Designing a nanobody against a biotin-dependent enzyme

The target is a biotin-dependent enzyme from Pseudomonadota, possibly a single domain of it: MIPVVIPADLWEGEIEGAVSAWLFADGDAVRAGDLIAEVMVEKTSFDVTAPAAGILRIRVPAEQPFKRGSIIAAIA

The starting nanobody, numbered sequentially rather than by an antibody scheme, is: QVQLVETGGGLVQAGGSLRLSCAASGNIRSFDLLGWYRQAPGKQRELVAAILKTGDLDYADSVQGRFTISRDNAKNAVYLQMNSLTPEDTAVYFCNALKVNAANMSVIQNYWGQGTQVTVSS

Structure prediction before any mutation:
Amino acid sequence: MIPVVIPADLWEGEIEGAVSAWLFADGDAVRAGDLIAEVMVEKTSFDVTAPAAGILRIRVPAEQPFKRGSIIAAIA
Amino acid sequence: QVQLVETGGGLVQAGGSLRLSCAASGNIRSFDLLGWYRQAPGKQRELVAAILKTGDLDYADSVQGRFTISRDNAKNAVYLQMNSLTPEDTAVYFCNALKVNAANMSVIQNYWGQGTQVTVSS
């Protein structure tokens, strides 16, 4: 199991991000490098790719705020 | 290259405690996640506890309140205090250090120890 970690230095301060779109569903198979989510912080978006092949386990639903540095999913 | 070596595993009676240590050969401050995973026979390796780069702690539901992860940056060490152990905690425990690419969250570095066996007798 490999966690999908949002790097703490992706943005600064106490502003929270949110997943604007999950491009795969919970339980879907993904390959390493697949684009699995977009994260929005203020007006800036960041692409999230799968760190490994496996089954996507979504931890943070779309539009739910999360802190920088958080785990938002895992690849089982 | 960072090497991780776990110690502290062993046999313990249900209700008992163990403290696992993970010695790192290099600086652990730069990693996005420092963690303990476990793998029981026939099961997938699961994340048990993690320290995120922000200092926030993350625990699996099954260990919340019983396990405590900590670190000592000066000693490049990560610890897992395990209390109120049950036979379901029997597994090989692995120390992990993960660094991801800030631009796309892909894994740059993913170091594992060789593991330490924890056996909890009923």

Nothing here is measured experimentally; structures and binding effects alike are computational predictions.

Q: Is the p.Val100Leu + p.Asn104Ser + p.Ser106Asn candidate expected to keep, gain or lose binding?

A: It is likely to lose a great deal, so the starting design remains the incumbent. In the binder's CDR3, Val100 rests against target Pro7, Asn104 forms a backbone hydrogen bond with target Thr49, and Ser106 has no steady partner. The candidate cannot be placed reliably on the target, and no single mutation can be blamed.

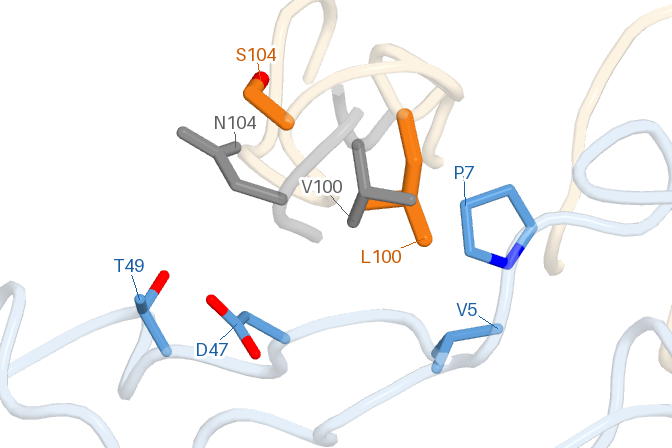
Close-up of p.Val100Leu + p.Asn104Ser, with old side chains gray, new ones orange, and target Val5, Pro7, Asp47 and Thr49 blue. Throughout, dashed lines are the polar contacts of just the one model drawn; the description keeps to bonds found in a majority of the models.

Q: Is predicted binding preserved, improved or reduced following p.Asp58Asn?

A: Greatly reduced. Asp58 in CDR2 forms a salt bridge with target Arg59, and with asparagine no dependable complex emerges. The two side chains are nearly the same shape, so the likely cost is removing a charge attraction without supplying another contact.

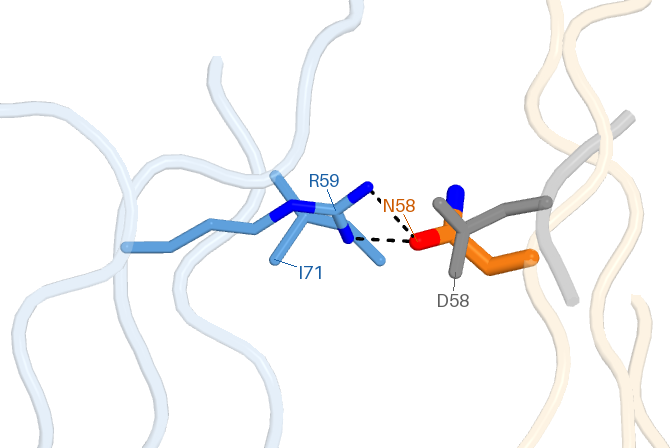
The p.Asp58Asn site beside target Arg59 and Ile71.

Q: Does p.Leu33Gly + p.Val100Thr sacrifice binding strength?

A: Yes, predicted strength falls steeply. Leu33 in CDR1 lies against target Ile71, and binder Val100 against target Pro7. Glycine removes one nonpolar side chain and threonine makes the other more polar; either could explain why the candidate finds no convincing fit.

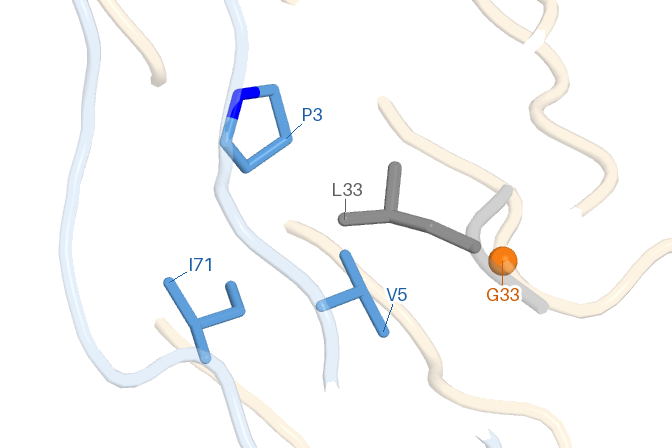
The p.Leu33Gly site, overlaid on the earlier design's pose, with target Pro3, Val5 and Ile71.

Q: What does p.Ala102Pro do to affinity for the target?

A: It raises predicted affinity, and this candidate becomes the incumbent. Ala102 in CDR3 sits against target Pro7, whereas proline only grazes target Pro7 and Leu10. The gains lie elsewhere: binder Leu33 meets target Val5, and binder Asp32 meets target Pro7, although it also nears the like-charged target Asp9. Proline may help by shaping the loop.

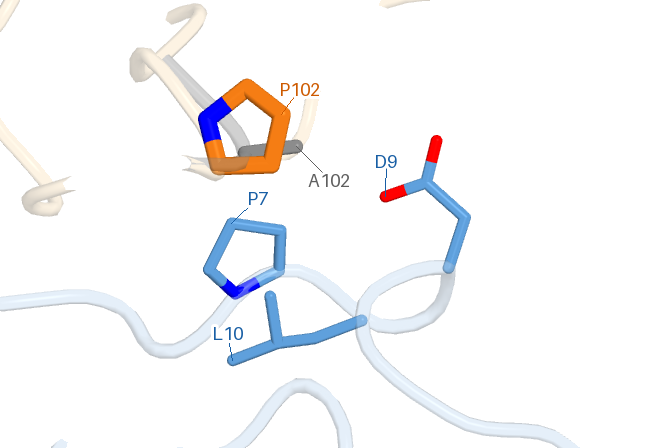
The p.Ala102Pro site with target Pro7, Asp9 and Leu10.

Q: Any binding penalty from p.Pro102Arg?

A: None; a bonus is predicted, and Arg102 is carried forward. Where proline made only glancing contact, arginine lies along target Pro7 and Asp9 and forms a salt bridge with the latter. Binder Asn104 also settles against target Thr49. A long, positive side chain seems well suited to a nonpolar patch with an acid beside it.

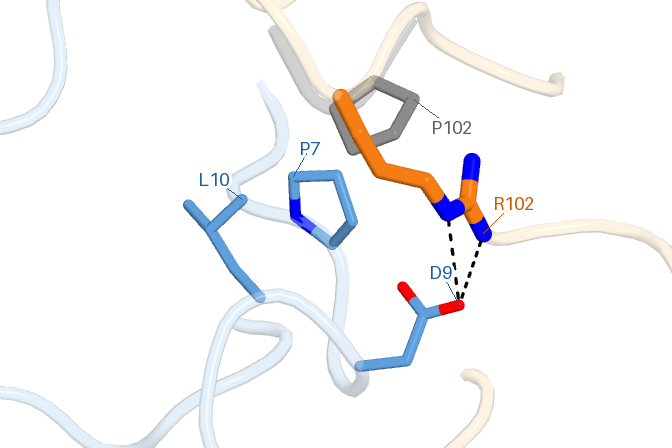
The p.Pro102Arg site with target Pro7, Asp9 and Leu10.

Q: Statement: p.Asp32Leu would impair recognition of the target. True?

A: True, predicted recognition is severely impaired. Asp32 in CDR1 only brushes target Val5 and Pro7, yet the leucine candidate has no trustworthy bound arrangement. Such light contacts do not explain so large a loss.

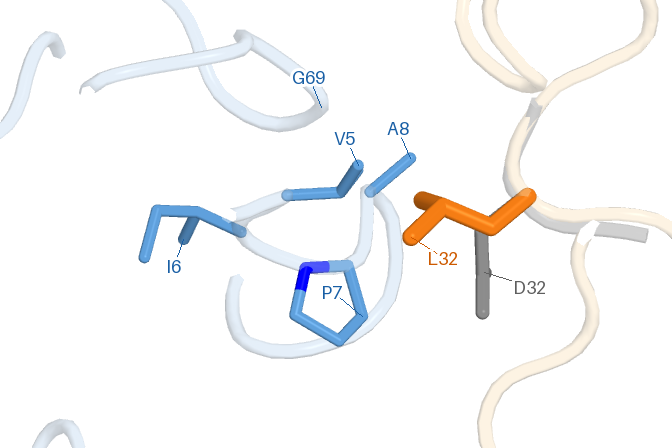
The p.Asp32Leu site, overlaid on the earlier design's pose, with target Val5 to Ala8 and Gly69.

Q: Should we expect p.Leu52Phe + p.Asp58Tyr to keep, gain or lose binding?

A: A gain is predicted, and both mutations enter the incumbent. In CDR2, Leu52 touched only target Ile71, while phenylalanine covers target Gly69, Ser70 and Ile71. Binder Tyr58 trades the salt bridge for packing against target Arg59 and Ile71. Binder Lys53 gains a salt bridge to target Asp9 and binder Thr54 reaches target Ala8, though binder Leu33 and Leu98 lose packing. The broad rings plausibly cover this surface better, but this comparison cannot divide the credit.

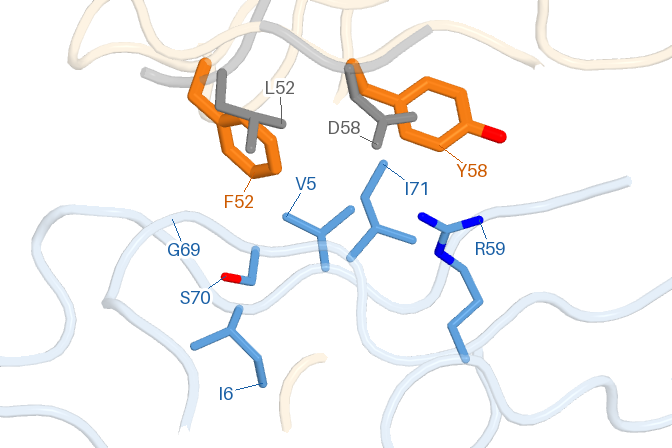
The p.Leu52Phe + p.Asp58Tyr sites with target Arg59, Gly69, Ser70 and Ile71.

Q: Following p.Asp32Asn + p.Phe52His + p.Met105Val, is modelled binding preserved, improved or reduced?

A: Sharply reduced, with no reliable complex. In the incumbent, Asp32 touches target Pro7, Phe52 covers target Gly69 to Ile71, and Met105 in CDR3 nestles among target Ile6, Pro7, Leu10 and Val48. Valine may be too short for that hydrophobic cluster, or histidine too polar for its site, but the effects are not separated.

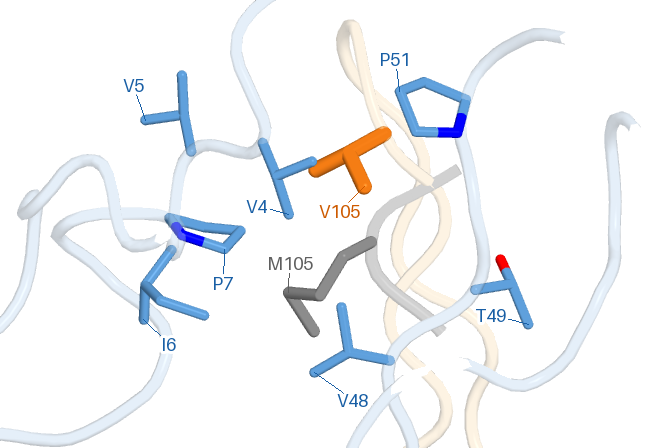
The p.Met105Val site with target Ile6, Pro7, Val48 and their neighbours.

Q: Is binding strength sacrificed by p.Phe52Leu?

A: Yes, heavily, in the prediction. Leucine keeps target Ser70 and Ile71 but loses target Gly69, and new packing of binder Leu33 against target Pro3, Val5 and Ile71 does not compensate. Phenylalanine therefore matters in this incumbent, perhaps because it spans the whole stretch.

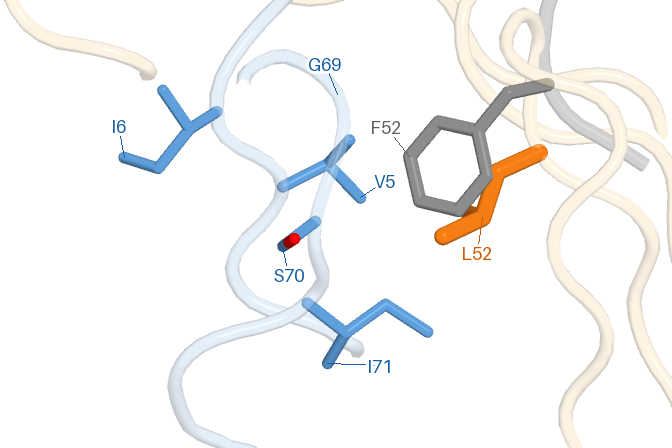
The p.Phe52Leu site with target Gly69, Ser70 and Ile71.

Q: A basic question: what does p.Leu98Phe do to affinity?

A: It reduces predicted affinity. Leu98 in CDR3 skims target Pro3 and Val5, while phenylalanine presses against target Ile2 and Val5. Closer contact brings no benefit here, and the contacts alone do not say why.

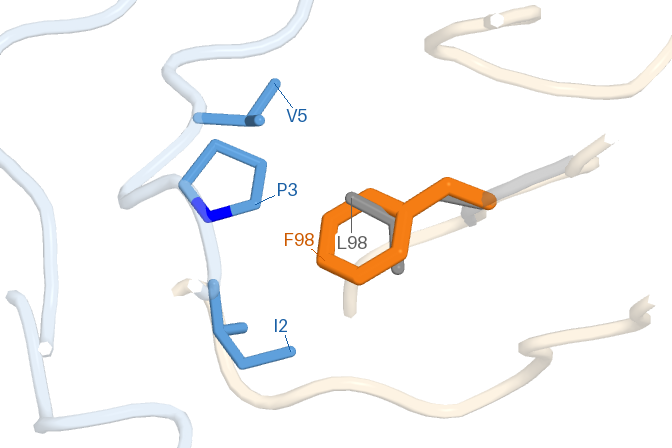
The p.Leu98Phe site with target Ile2, Pro3 and Val5.

Q: Does p.Ala103Leu carry any binding penalty?

A: Essentially none is predicted, and no bonus either, so the incumbent keeps Ala103. Either side chain at this CDR3 position hardly reaches target Asp47, suggesting that extra bulk has little to rest on. A new contact between binder Val107 and target Pro51 makes no evident difference.

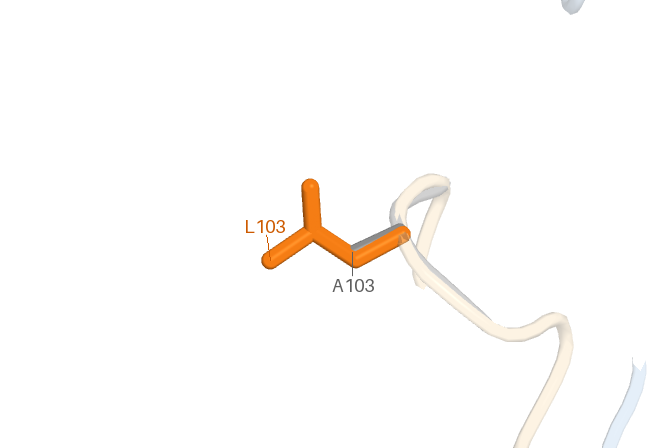
The p.Ala103Leu site, with no target residue close enough to draw.

Q: Statement: p.Asp32Thr + p.Phe52Val + p.Val100Pro would impair recognition. True?

A: True, modelled recognition suffers badly, and no credible placement is found. Binder Asp32 and Val100 both lean on target Pro7, and binder Phe52 spans target Gly69 to Ile71. The mutations may disturb both patches at once, though their shares are unknown.

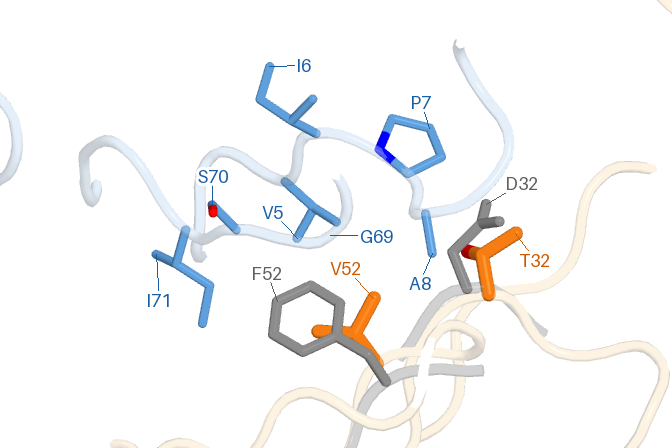
The p.Asp32Thr + p.Phe52Val sites, overlaid on the earlier design's pose, with target Val5 to Ala8 and Gly69 to Ile71.

Q: Is p.Ala103Pro expected to keep, gain or lose binding?

A: A large loss is expected. Proline, like alanine, just grazes target Asp47, but other contacts shift. Binder Met105 exchanges target Ile6 for Phe46, binder Arg102 leaves target Leu10, and binder Asp56 loses its salt bridge to target Lys67, although binder Val107 gains target Pro51. Since leucine is tolerated here, proline's backbone constraint is the likelier problem than its size.

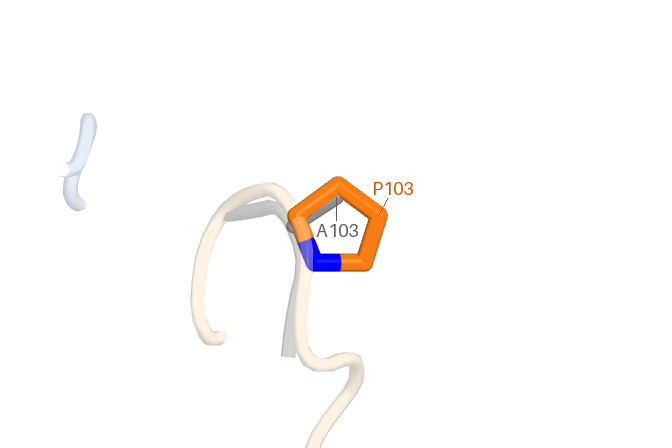
The p.Ala103Pro site, with no target residue near enough to show.

Q: Is predicted binding preserved, improved or reduced after p.Phe52Val + p.Asn104Ser + p.Ser106Gly?

A: Much reduced. Binder Val52 holds target Gly69 but misses Ser70 and Ile71. Binder Ser104 retains the backbone hydrogen bonds to target Thr49 without asparagine's packing, and position 106 stays peripheral. Binder Lys53 and Asp56 lose their salt bridges, while binder Leu33 and Leu98 gain packing. The smaller side chains may cover too little, but none is tested alone.

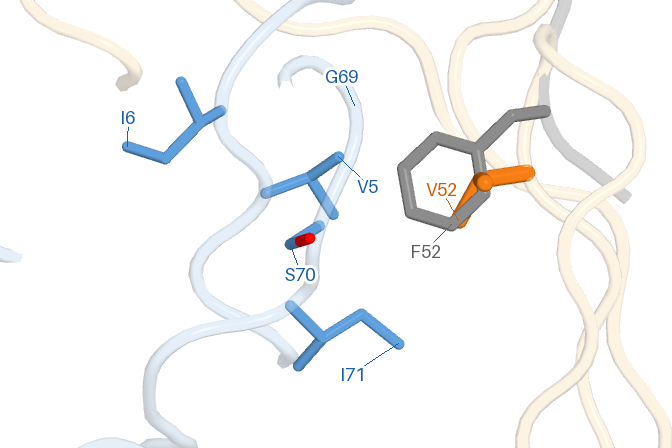
The p.Phe52Val site with target Gly69, Ser70 and Ile71.

Q: Does p.Phe52Leu + p.Asp56Tyr + p.Leu98Ile sacrifice binding strength?

A: No, predicted strength improves, and all three mutations are carried forward. In CDR2, Tyr56 gives up aspartate's salt bridge to target Lys67, instead lying on target Ser70 and Ile71 and hydrogen bonding to target Arg59 and the Ile71 backbone. Binder Leu52 now spans target Gly69 to Ile71 as phenylalanine did, and binder Ile98 only brushes target Val5.

Elsewhere, binder Leu33 gains target Pro3 and Val5, and framework Tyr37 hydrogen bonds to the backbone of target Met1, while binder Lys53 loses its salt bridge. Because p.Phe52Leu alone fares poorly, its companions evidently compensate; Tyr56 is a plausible contributor but is not isolated.

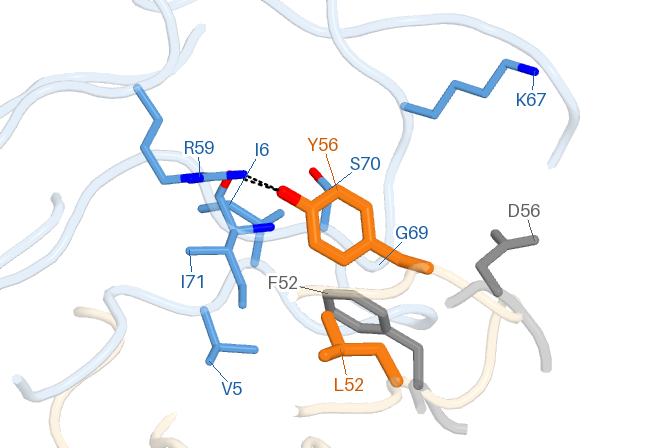
The p.Phe52Leu + p.Asp56Tyr sites with target Arg59, Lys67 and Gly69 to Ile71.

Q: What does p.Thr54Phe do to affinity?

A: It greatly reduces computed affinity. Thr54 in CDR2 fits against target Ala8 and Gly69 and hydrogen bonds to the latter's backbone. Phenylalanine touches target Ala8, Asp9 and Arg68 but has no hydroxyl for that bond. Despite some new packing elsewhere, binder Tyr56 loses its bond to target Arg59 and binder Leu52 loses target Ser70, suggesting that the ring displaces the loop.

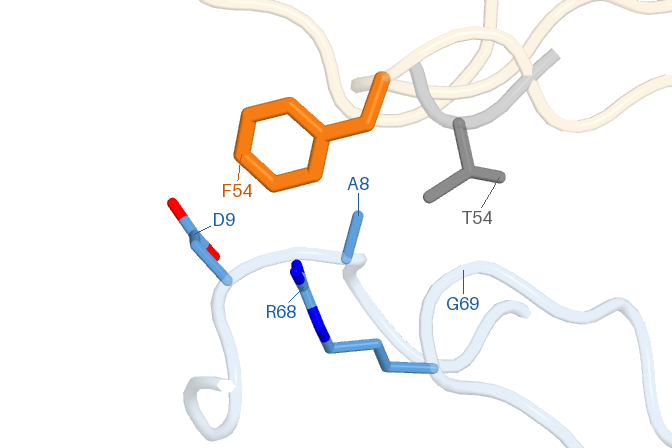
The p.Thr54Phe site with target Ala8, Asp9, Arg68 and Gly69.

Q: Any binding penalty from p.Asp32Leu + p.Tyr56Leu + p.Asn104Tyr?

A: Yes, a large predicted penalty, and the candidate's position on the target is uncertain. The mutations replace binder Asp32 beside target Pro7, the hydrogen-bonding ring of binder Tyr56, and binder Asn104 against target Thr49. On its own, p.Asp32Leu is damaging in an earlier incumbent, so it may suffice here.

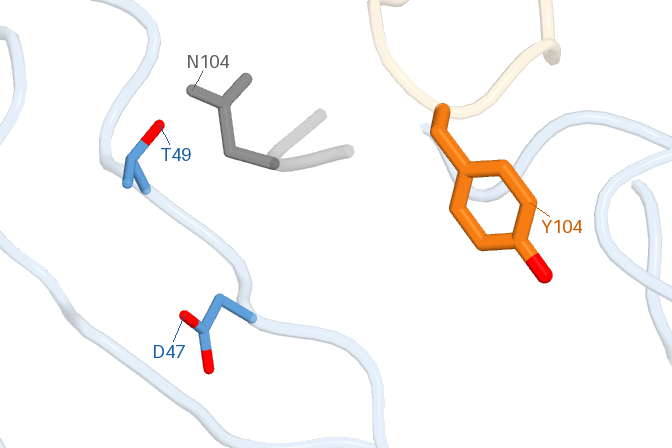
The p.Asn104Tyr site, overlaid on the earlier design's pose, with target Asp47 and Thr49.

The best design overall carries p.Asp56Tyr + p.Asp58Tyr + p.Leu98Ile + p.Ala102Arg, with position 52 back at leucine. It has a confidently modelled interface and is predicted to bind far better than the start. Its sequence is: QVQLVETGGGLVQAGGSLRLSCAASGNIRSFDLLGWYRQAPGKQRELVAAILKTGYLYYADSVQGRFTISRDNAKNAVYLQMNSLTPEDTAVYFCNAIKVNRANMSVIQNYWGQGTQVTVSS

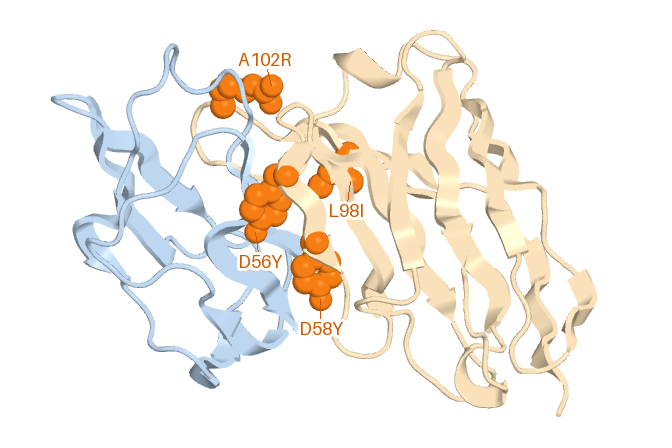
The whole final complex, with the target pale blue, the binder pale orange and side chains that differ from the start as orange spheres.

For this target, the predictions favor a CDR2 that covers the strand from target Gly69 to Ile71. That means a sizeable hydrophobic side chain at binder position 52 (phenylalanine, or leucine alongside Tyr56 and Ile98), a small hydrogen-bonding threonine at 54, and tyrosines at 56 and 58 that engage target Arg59. In CDR3, they favor arginine at 102 facing target Asp9. The best design also retains Val100 on target Pro7, Asn104 bonded to target Thr49, Met105 in the target's hydrophobic cluster and CDR1 Leu33 on target Pro3 and Val5, although these are only ever mutated in combination.

The predictions disfavor leucine at binder position 32, phenylalanine at 54 or 98, asparagine at 58 and proline at 103, as well as the tested combinations that shorten Leu33 or Met105 or put valine or histidine at 52.